# Mutational analysis of a minibinder against an HPF/RaiA family protein

The target was an HPF/RaiA family ribosome-associated protein from a Planctomycetota bacterium. The site comprised its N-terminal strand, the adjacent helix and nearby loop and strand residues.

Target sequence: MQENTMDIRIITRHLERTQELVDLATRRAGFAFARFDALVRGLEIRLDDTNGPRGGQGIACLARVHLANGGSMLVEASASSPEEGIARSISRLSGRVRRLATRRHEH

Starting 78-residue minibinder: DEEESFFVLIRFKGKMYALPMDDEELQAKVRRLAEEMRLKKLRDLVRELRKRAKASPALQEQFRELEEALDKEIEKEQ

Co-folded model of the target and the binder:
Amino acid sequence: MQENTMDIRIITRHLERTQELVDLATRRAGFAFARFDALVRGLEIRLDDTNGPRGGQGIACLARVHLANGGSMLVEASASSPEEGIARSISRLSGRVRRLATRRHEH
Amino acid sequence: DEEESFFVLIRFKGKMYALPMDDEELQAKVRRLAEEMRLKKLRDLVRELRKRAKASPALQEQFRELEEALDKEIEKEQ
Repeated sequence: MQENTMDIRIITRHLERTQELVDLATRRAGFAFARFDALVRGLEIRLDDTNGPRGGQGIACLARVHLANGGSMLVEASASSPEEGIARSISRLSGRVRRLATRRHEH
Repeated sequence: DEEESFFVLIRFKGKMYALPMDDEELQAKVRRLAEEMRLKKLRDLVRELRKRAKASPALQEQFRELEEALDKEIEKEQ
């Protein structure tokens, strides 16, 4: 029986880090990567409210997943809120991880 | 100025637990104990972290639920 873990690191800059934001990130990461826990070792999320906050897309979100084989995948997203940035970046990363997992089954 | 938060997501007996950590060193220690299935040591560490953690009520409940689940598994293996 294998029990799996995933390390999460959340970094915020120029925005208020709230417990609600942290809870959202950890829950979304858990749901998105639960099926791939043998493949994913960790996730890093960086959120930055950029110097140009006027208009709707002032939040920069960078997300990197660290794979068990030592590789990583990186996505970037711009969003109008930290929550949207987290959701978009995790969704895109999970899609890439899913495609990777599918290719391994074809071998 | 940057702020950092560290967590370990642990899957144990079909449930996921999100545990806040003080730093990367503690994150790695908890992860290693869980991966090695060192249940008694993990349970003792989780219990200590629960006492020290400044966390929302929801995250405090995560510590409590994991501690209880570990207790039950340890008793079954005796």

All structures and binding effects described here were computed, not measured in the laboratory.

In the starting model, the binder's first strand paired with the target's through backbone hydrogen bonds, from binder Glu3 opposite target Thr12 to binder Arg11 opposite target Asn4. Each design was made from, and compared with, the best one so far, termed the incumbent. All mutations were in the binder.

## Ile10Val

Binder Ile10, in the pairing strand, packed against target Thr5. Introducing Ile10Val gave an improvement in predicted binding, and the design became the incumbent. Valine kept the Thr5 contact and the β-branching that suits a strand, but the contacts did not explain the gain.

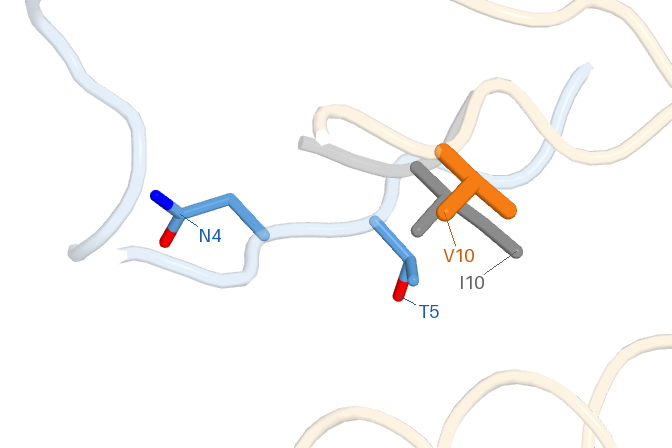
Ile10Val beside target Asn4 and Thr5, with the old side chain gray, the new one orange and target residues blue. In every panel, a dashed line is a polar contact in that particular model; the text counts only contacts that most of the models share.

## Leu59His and Gln62Ala

In the binder's third helix, Leu59 grazed target Gln19, and Gln62 had no persistent target contact. For the Leu59His/Gln62Ala variant, predicted affinity improved, and both mutations were carried forward. His59 lightly touched target Gln19 and Asp23, while Ala62 made no lasting contact. Histidine may suit this polar edge better than leucine, although neither mutation was tested alone.

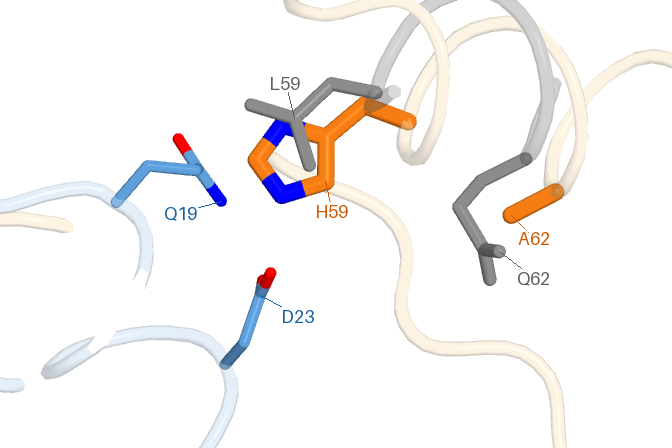
Leu59His and Gln62Ala with target Gln19 and Asp23.

## Glu3Met and Glu4Lys

Binder Glu3 paired with the backbone of target Thr12 and formed a salt bridge with target Arg17, while binder Glu4 formed one with target Arg9. In the modelled complex, Glu3Met/Glu4Lys was a strongly affinity-reducing change and was discarded. No reliable binding pose emerged. Removing both carboxylates and placing a lysine near an arginine probably spoiled the charge complementarity at this end of the strand.

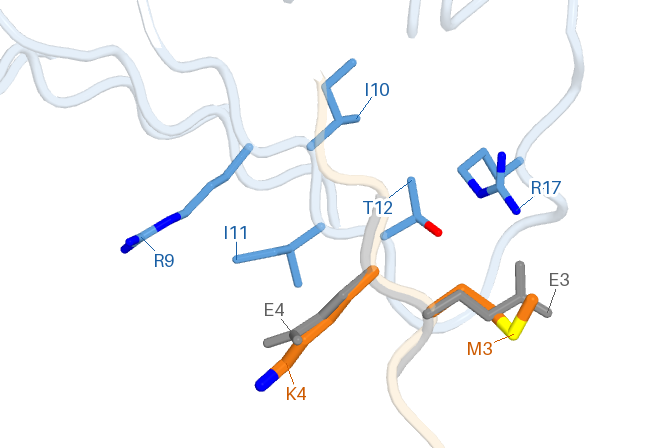
Glu3Met and Glu4Lys with target Arg9, Ile10, Ile11, Thr12 and Arg17.

## Glu24Gln and Gln27Leu

In the binder's first helix, Glu24 brushed target Arg9, and Gln27 packed against target Asp7 while hydrogen bonding to the backbone of target Ile8. Introducing Glu24Gln and Gln27Leu caused a large decline in predicted binding, so the incumbent stood. The variant could not be placed with confidence. Leucine cannot hydrogen bond through its side chain, and neutralizing Glu24 may also have weakened attraction to Arg9.

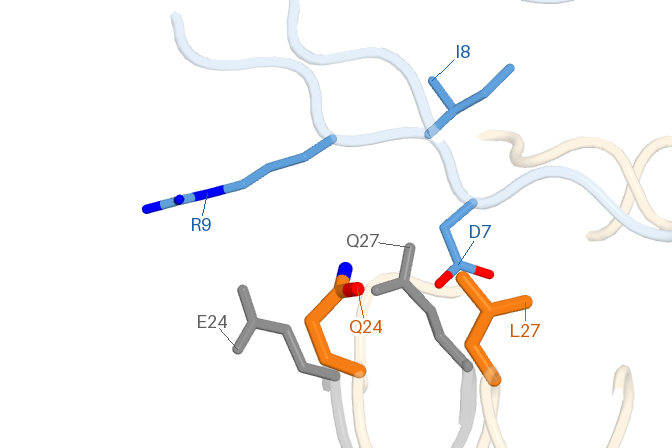
Gln27Leu and Glu24Gln, laid onto the earlier design's pose, with target Asp7, Ile8 and Arg9.

## Glu3Tyr and Val10Gly

Binder Glu3 engaged target Thr12 and Arg17, and binder Val10 lightly touched target Asn4 and Thr5. For the Glu3Tyr/Val10Gly variant, computed affinity fell sharply, and neither mutation was kept. The binding geometry was uncertain. Tyrosine lacks the charge for the Arg17 salt bridge, and glycine tends to destabilize strands, so either could have been responsible.

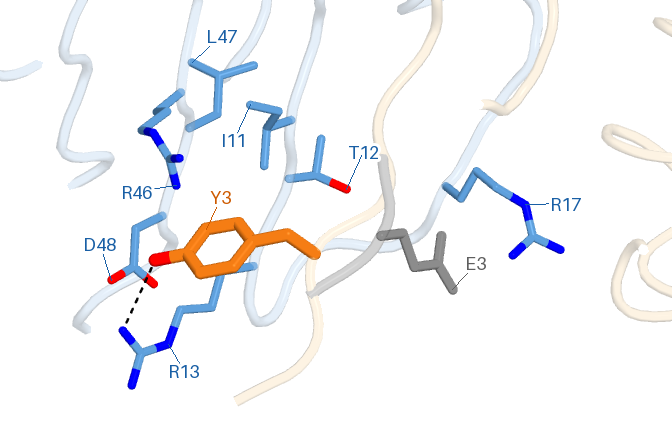
Glu3Tyr with target residues including Thr12, Arg13, Arg17 and Arg46.

## Gln27His and Met37Val

Binder Gln27 contacted target Asp7 and the Ile8 backbone, while Met37, in a binder loop, lay against target Met1. Gln27His/Met37Val was predicted to be strongly affinity-reducing and was rejected. The model gave no dependable arrangement of the chains. Histidine can hydrogen bond but may not reproduce glutamine's reach and geometry; the shorter side chain at position 37 could also have contributed.

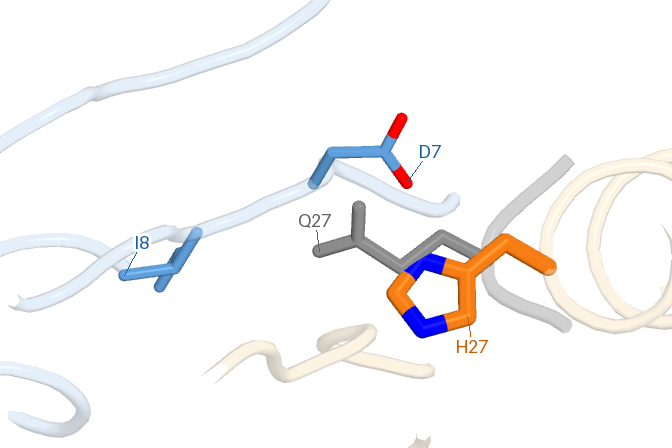
Gln27His with target Asp7 and Ile8.

## Glu35Trp and Met37Trp

Binder Glu35, in the first helix, had no stable target contact in the incumbent, and binder Met37 touched target Met1. Introducing Glu35Trp and Met37Trp produced a steep decline in predicted binding, leaving the incumbent unchanged. No convincing complex was obtained. Two bulky indoles may have crowded the target's N-terminus or disturbed the binder's own fold.

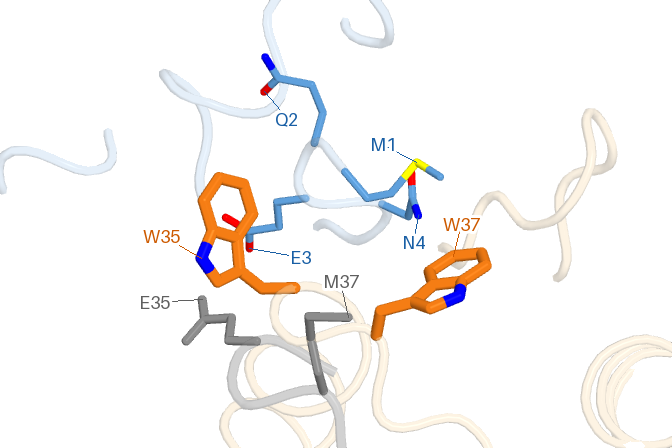
Glu35Trp and Met37Trp with target Met1, Gln2, Glu3 and Asn4.

## Arg11Thr

Binder Arg11 paired with the backbone of target Asn4, hydrogen bonded to the backbone of target Ala34 and formed a salt bridge with target Asp37. For the Arg11Thr variant, predicted affinity declined greatly, and arginine was retained.

Thr11 preserved the Asn4 pairing but lost the Ala34 and Asp37 interactions. Elsewhere, binder Glu4 and Met16 gained packing on target Ile11 and Gly30, while binder Leu9 and Ser56 lost contact with target Ala29 and Gln19, respectively. This single mutation suggested that backbone pairing was insufficient here, and that a long cationic side chain was needed to reach Ala34 and Asp37.

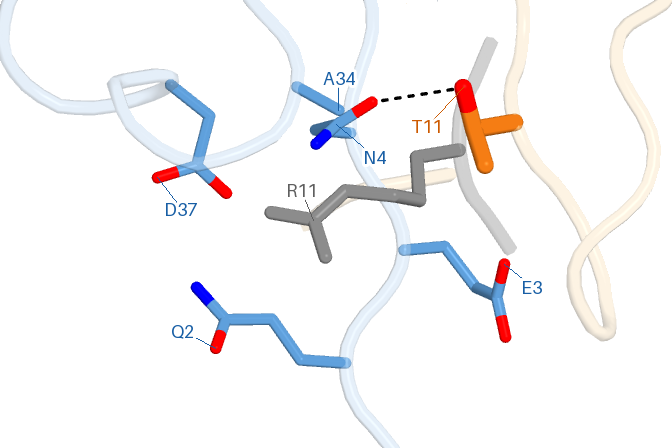
Arg11Thr with target Gln2, Glu3, Asn4, Ala34 and Asp37.

## Val8Thr and Phe12Tyr

In the pairing strand, binder Val8 packed against target Thr5, and binder Phe12 made packing and backbone hydrogen-bond contacts with target Glu3. In the computed complex, Val8Thr/Phe12Tyr was a severely affinity-reducing change and was dropped. Its placement on the target was unresolved. Each mutation introduced a hydroxyl, which can be costly if buried without a partner, but their effects could not be separated.

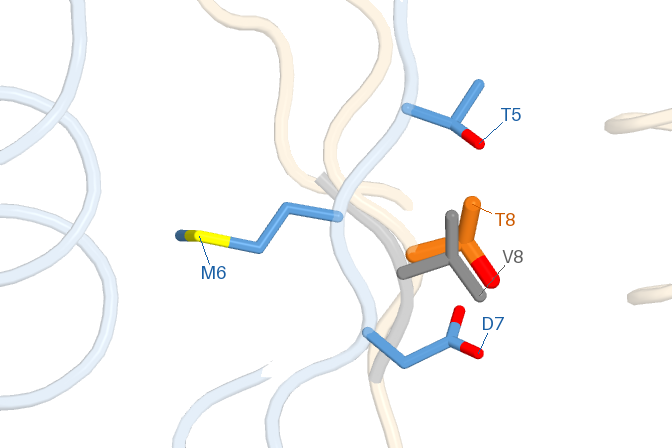
Val8Thr with target Thr5, Met6 and Asp7.

## Ala34Leu and Ala58Glu

Binder Ala34, in the first helix, only grazed target Glu3 and Thr5, and binder Ala58, in the third, had no consistent target contact. Introducing Ala34Leu and Ala58Glu improved predicted binding, and this design became the incumbent.

Leu34 packed against target Glu3, Asn4 and Thr5, whereas Glu58 lay near the like-charged target Asp23. Binder Glu24 gained a salt bridge with target Arg9, and binder Phe7 lost contact with target Ile10. Leucine filling space over the target strand was a plausible source of the gain, though it was not tested alone.

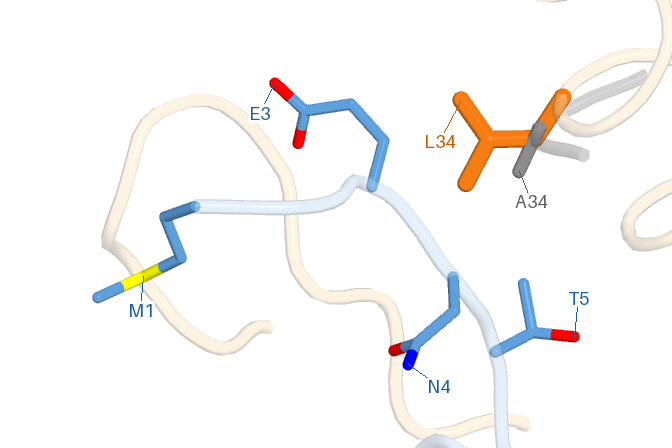
Ala34Leu with target Met1, Glu3, Asn4 and Thr5.

## Arg11Phe and Phe12Lys

Binder Arg11 contacted target Met1, Asn4, Ala34 and Asp37, and binder Phe12 rested on target Glu3. For the Arg11Phe/Phe12Lys variant, predicted affinity dropped steeply, and the pair was discarded. No trustworthy pose was found. As with threonine, phenylalanine could supply neither of arginine's polar side-chain interactions, and a lysine one position along apparently did not compensate.

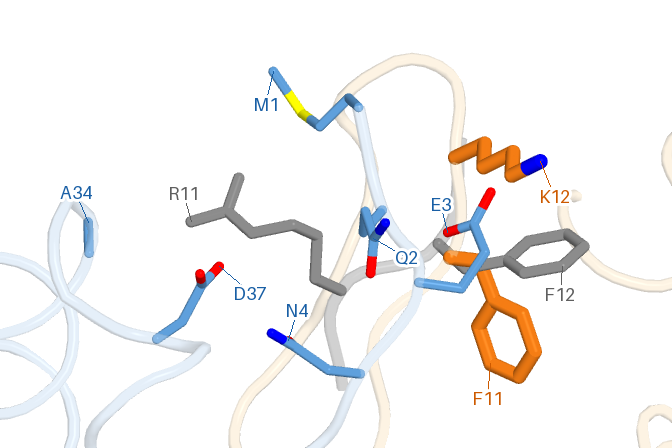
Arg11Phe and Phe12Lys, laid onto the earlier design's pose, with target residues including Glu3, Asn4, Ala34 and Asp37.

## Glu3Lys and Leu34Gln

Binder Glu3 formed its salt bridge with target Arg17, and binder Leu34 covered target Glu3, Asn4 and Thr5. Glu3Lys/Leu34Gln was a strongly affinity-reducing change in the prediction and was not adopted. The docking geometry remained undetermined. Charge reversal beside Arg17 was a likely cause, consistent with the earlier losses of this carboxylate, although glutamine may also have packed less well than leucine.

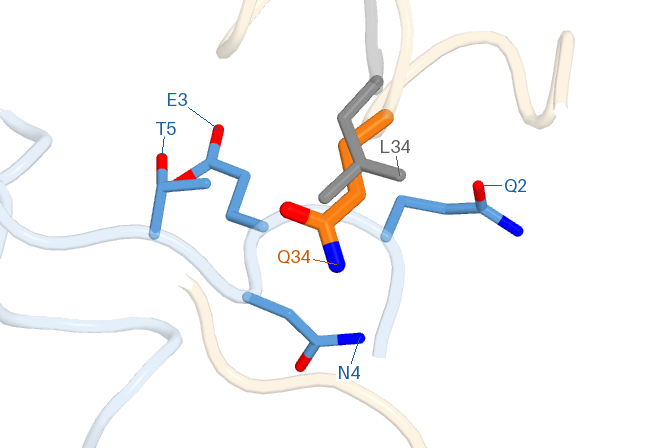
Leu34Gln with target Gln2, Glu3, Asn4 and Thr5.

## Ser5Glu and Arg31Gln

Binder Ser5 paired with the backbone of target Ile10 and hydrogen bonded to target Arg17. Binder Arg31, in the first helix, formed a salt bridge with target Asp7 while lying near the like-charged target Arg41. Introducing Ser5Glu and Arg31Gln led to a large decline in predicted binding, and the incumbent was kept. The complex was not modelled with confidence. Glutamate may have been too large for position 5, and losing the Asp7 salt bridge may have outweighed any relief of repulsion from Arg41.

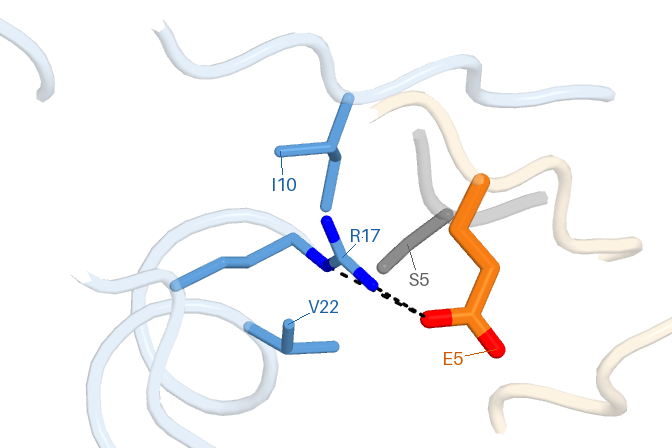
Ser5Glu with target Ile10, Arg17 and Val22.

## Ala18Ile and Ala55Leu

Neither Ala18, in the binder's second strand, nor Ala55, in a binder loop, made sustained contact with the target. For the Ala18Ile/Ala55Leu variant, predicted affinity improved, making it the incumbent.

Ile18 packed against Thr26 and Arg27 of the target helix, while Leu55 stayed clear of the target. Neighboring contacts shifted: binder Phe7 regained target Ile10, binder Leu9 exchanged target Ile8 for Gly30, and binder Glu2 lost target Arg13. The larger nonpolar side chain at position 18 probably extended the interface onto the helix, but an indirect contribution from Leu55 could not be excluded.

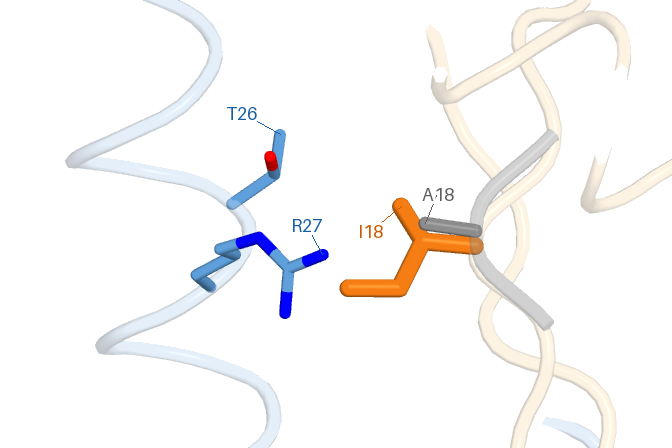
Ala18Ile with target Thr26 and Arg27.

## Leu9Met

Binder Leu9 paired with the backbone of target Met6 and packed against target Met6 and Gly30. In the modelled complex, Leu9Met was essentially affinity-neutral, so leucine was retained. Met9 preserved these contacts and also reached target Ala34. The space between the target's strand and helix appeared to accept either hydrophobic side chain, with no clear benefit from the extra reach.

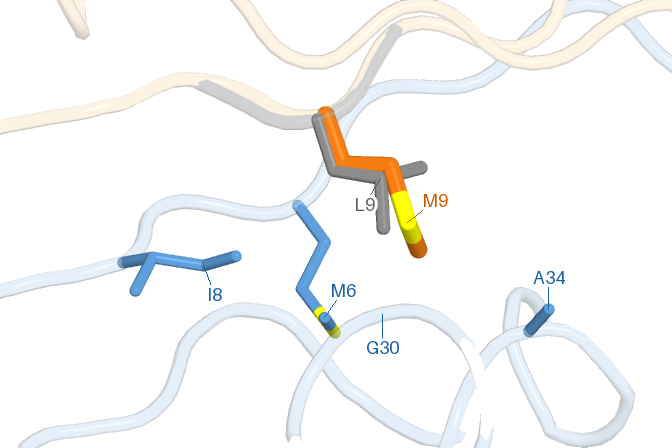
Leu9Met with target Met6, Ile8, Gly30 and Ala34.

## Phe12His and Glu58Asp

Binder Phe12 packed against target Glu3. Binder Glu58, still near target Asp23, formed a salt bridge with target Arg27 in the incumbent. Introducing Phe12His and Glu58Asp gave no appreciable shift in predicted binding, and neither was carried forward.

His12 had no persistent target contact, and Asp58 lost the salt bridge while remaining near Asp23. Binder Lys13 also lost its bonds to target Glu3, whereas binder Leu9 regained target Ile8. The lost interactions seemed dispensable, or were offset by packing elsewhere.

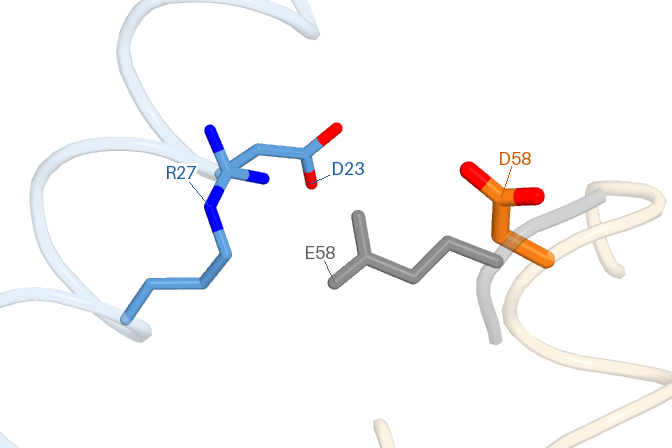
Glu58Asp with target Asp23 and Arg27.

## Glu3Asp and Ser5Ala

Binder Glu3 and Ser5 paired with the backbones of target Thr12 and Ile10, respectively, and both bonded to target Arg17. For the Glu3Asp/Ser5Ala variant, predicted affinity held about steady, and the incumbent remained.

Both backbone pairings survived. Asp3 kept the salt bridge to Arg17 but lost the packing and backbone hydrogen bond with it, while Ala5 packed against Arg17 instead of hydrogen bonding. Together with the earlier variants, this suggested that negative charge mattered more than length at position 3, and small size more than a hydroxyl at position 5.

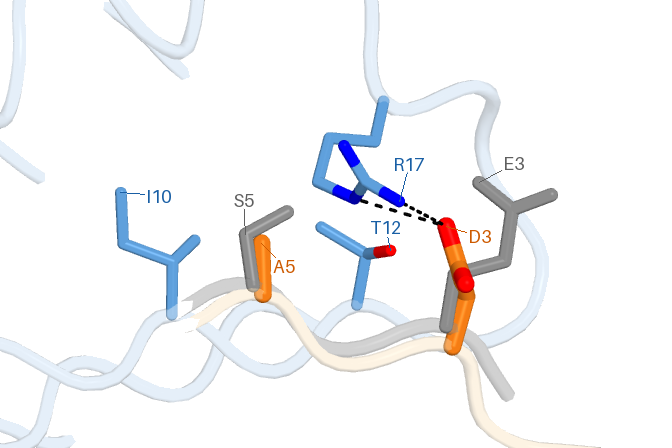
Glu3Asp and Ser5Ala with target Ile10, Thr12 and Arg17.

## Final design

The best design carried Ile10Val, Ala18Ile, Ala34Leu, Ala55Leu, Ala58Glu, Leu59His and Gln62Ala. It was predicted to bind far better than the starting design, with a confidently modelled interface.

Final sequence: DEEESFFVLVRFKGKMYILPMDDEELQAKVRRLLEEMRLKKLRDLVRELRKRAKLSPEHQEAFRELEEALDKEIEKEQ

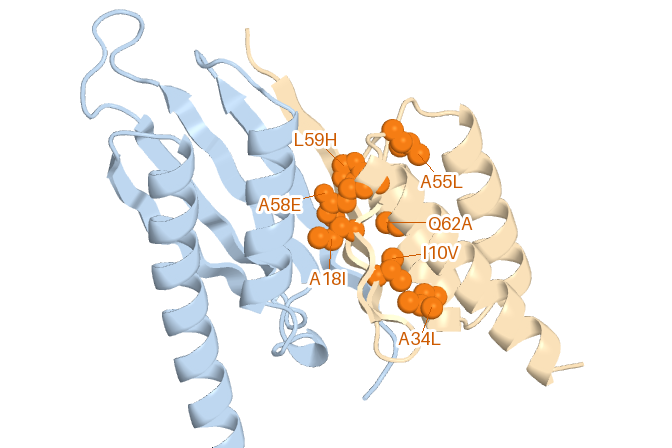
The final complex, with the target pale blue, the binder pale orange and side chains differing from the start shown as orange spheres.

## Interface preferences of the target

The predictions favored a binder strand paired along target Asn4 to Thr12, with complementary charges at both ends. The clearest preference was for binder Arg11, reaching target Asp37 and the Ala34 backbone. At the other end, they favored an acidic residue at binder position 3 and serine or alanine at position 5, both facing target Arg17. Binder Glu4, Gln27 and Arg31, which met target Arg9, the Ile8 backbone and Asp7, also appeared worth preserving, although each was mutated only as part of a pair.

Between the charged ends, the favored designs used nonpolar packing: binder Phe7 and a leucine or methionine at position 9 between the target's strand and helix, and Val8 and Val10 near target Thr5. Designs adding binder Ile18 against target Thr26 and Arg27, and Leu34 over target Glu3 to Thr5, had better predicted binding, though each carried a second mutation.

The predictions disfavored replacing binder Arg11 and, on evidence from paired mutations, removing the negative charge at position 3, enlarging position 5, placing glycine or threonine at the strand valines, and crowding the target's N-terminus with tryptophans.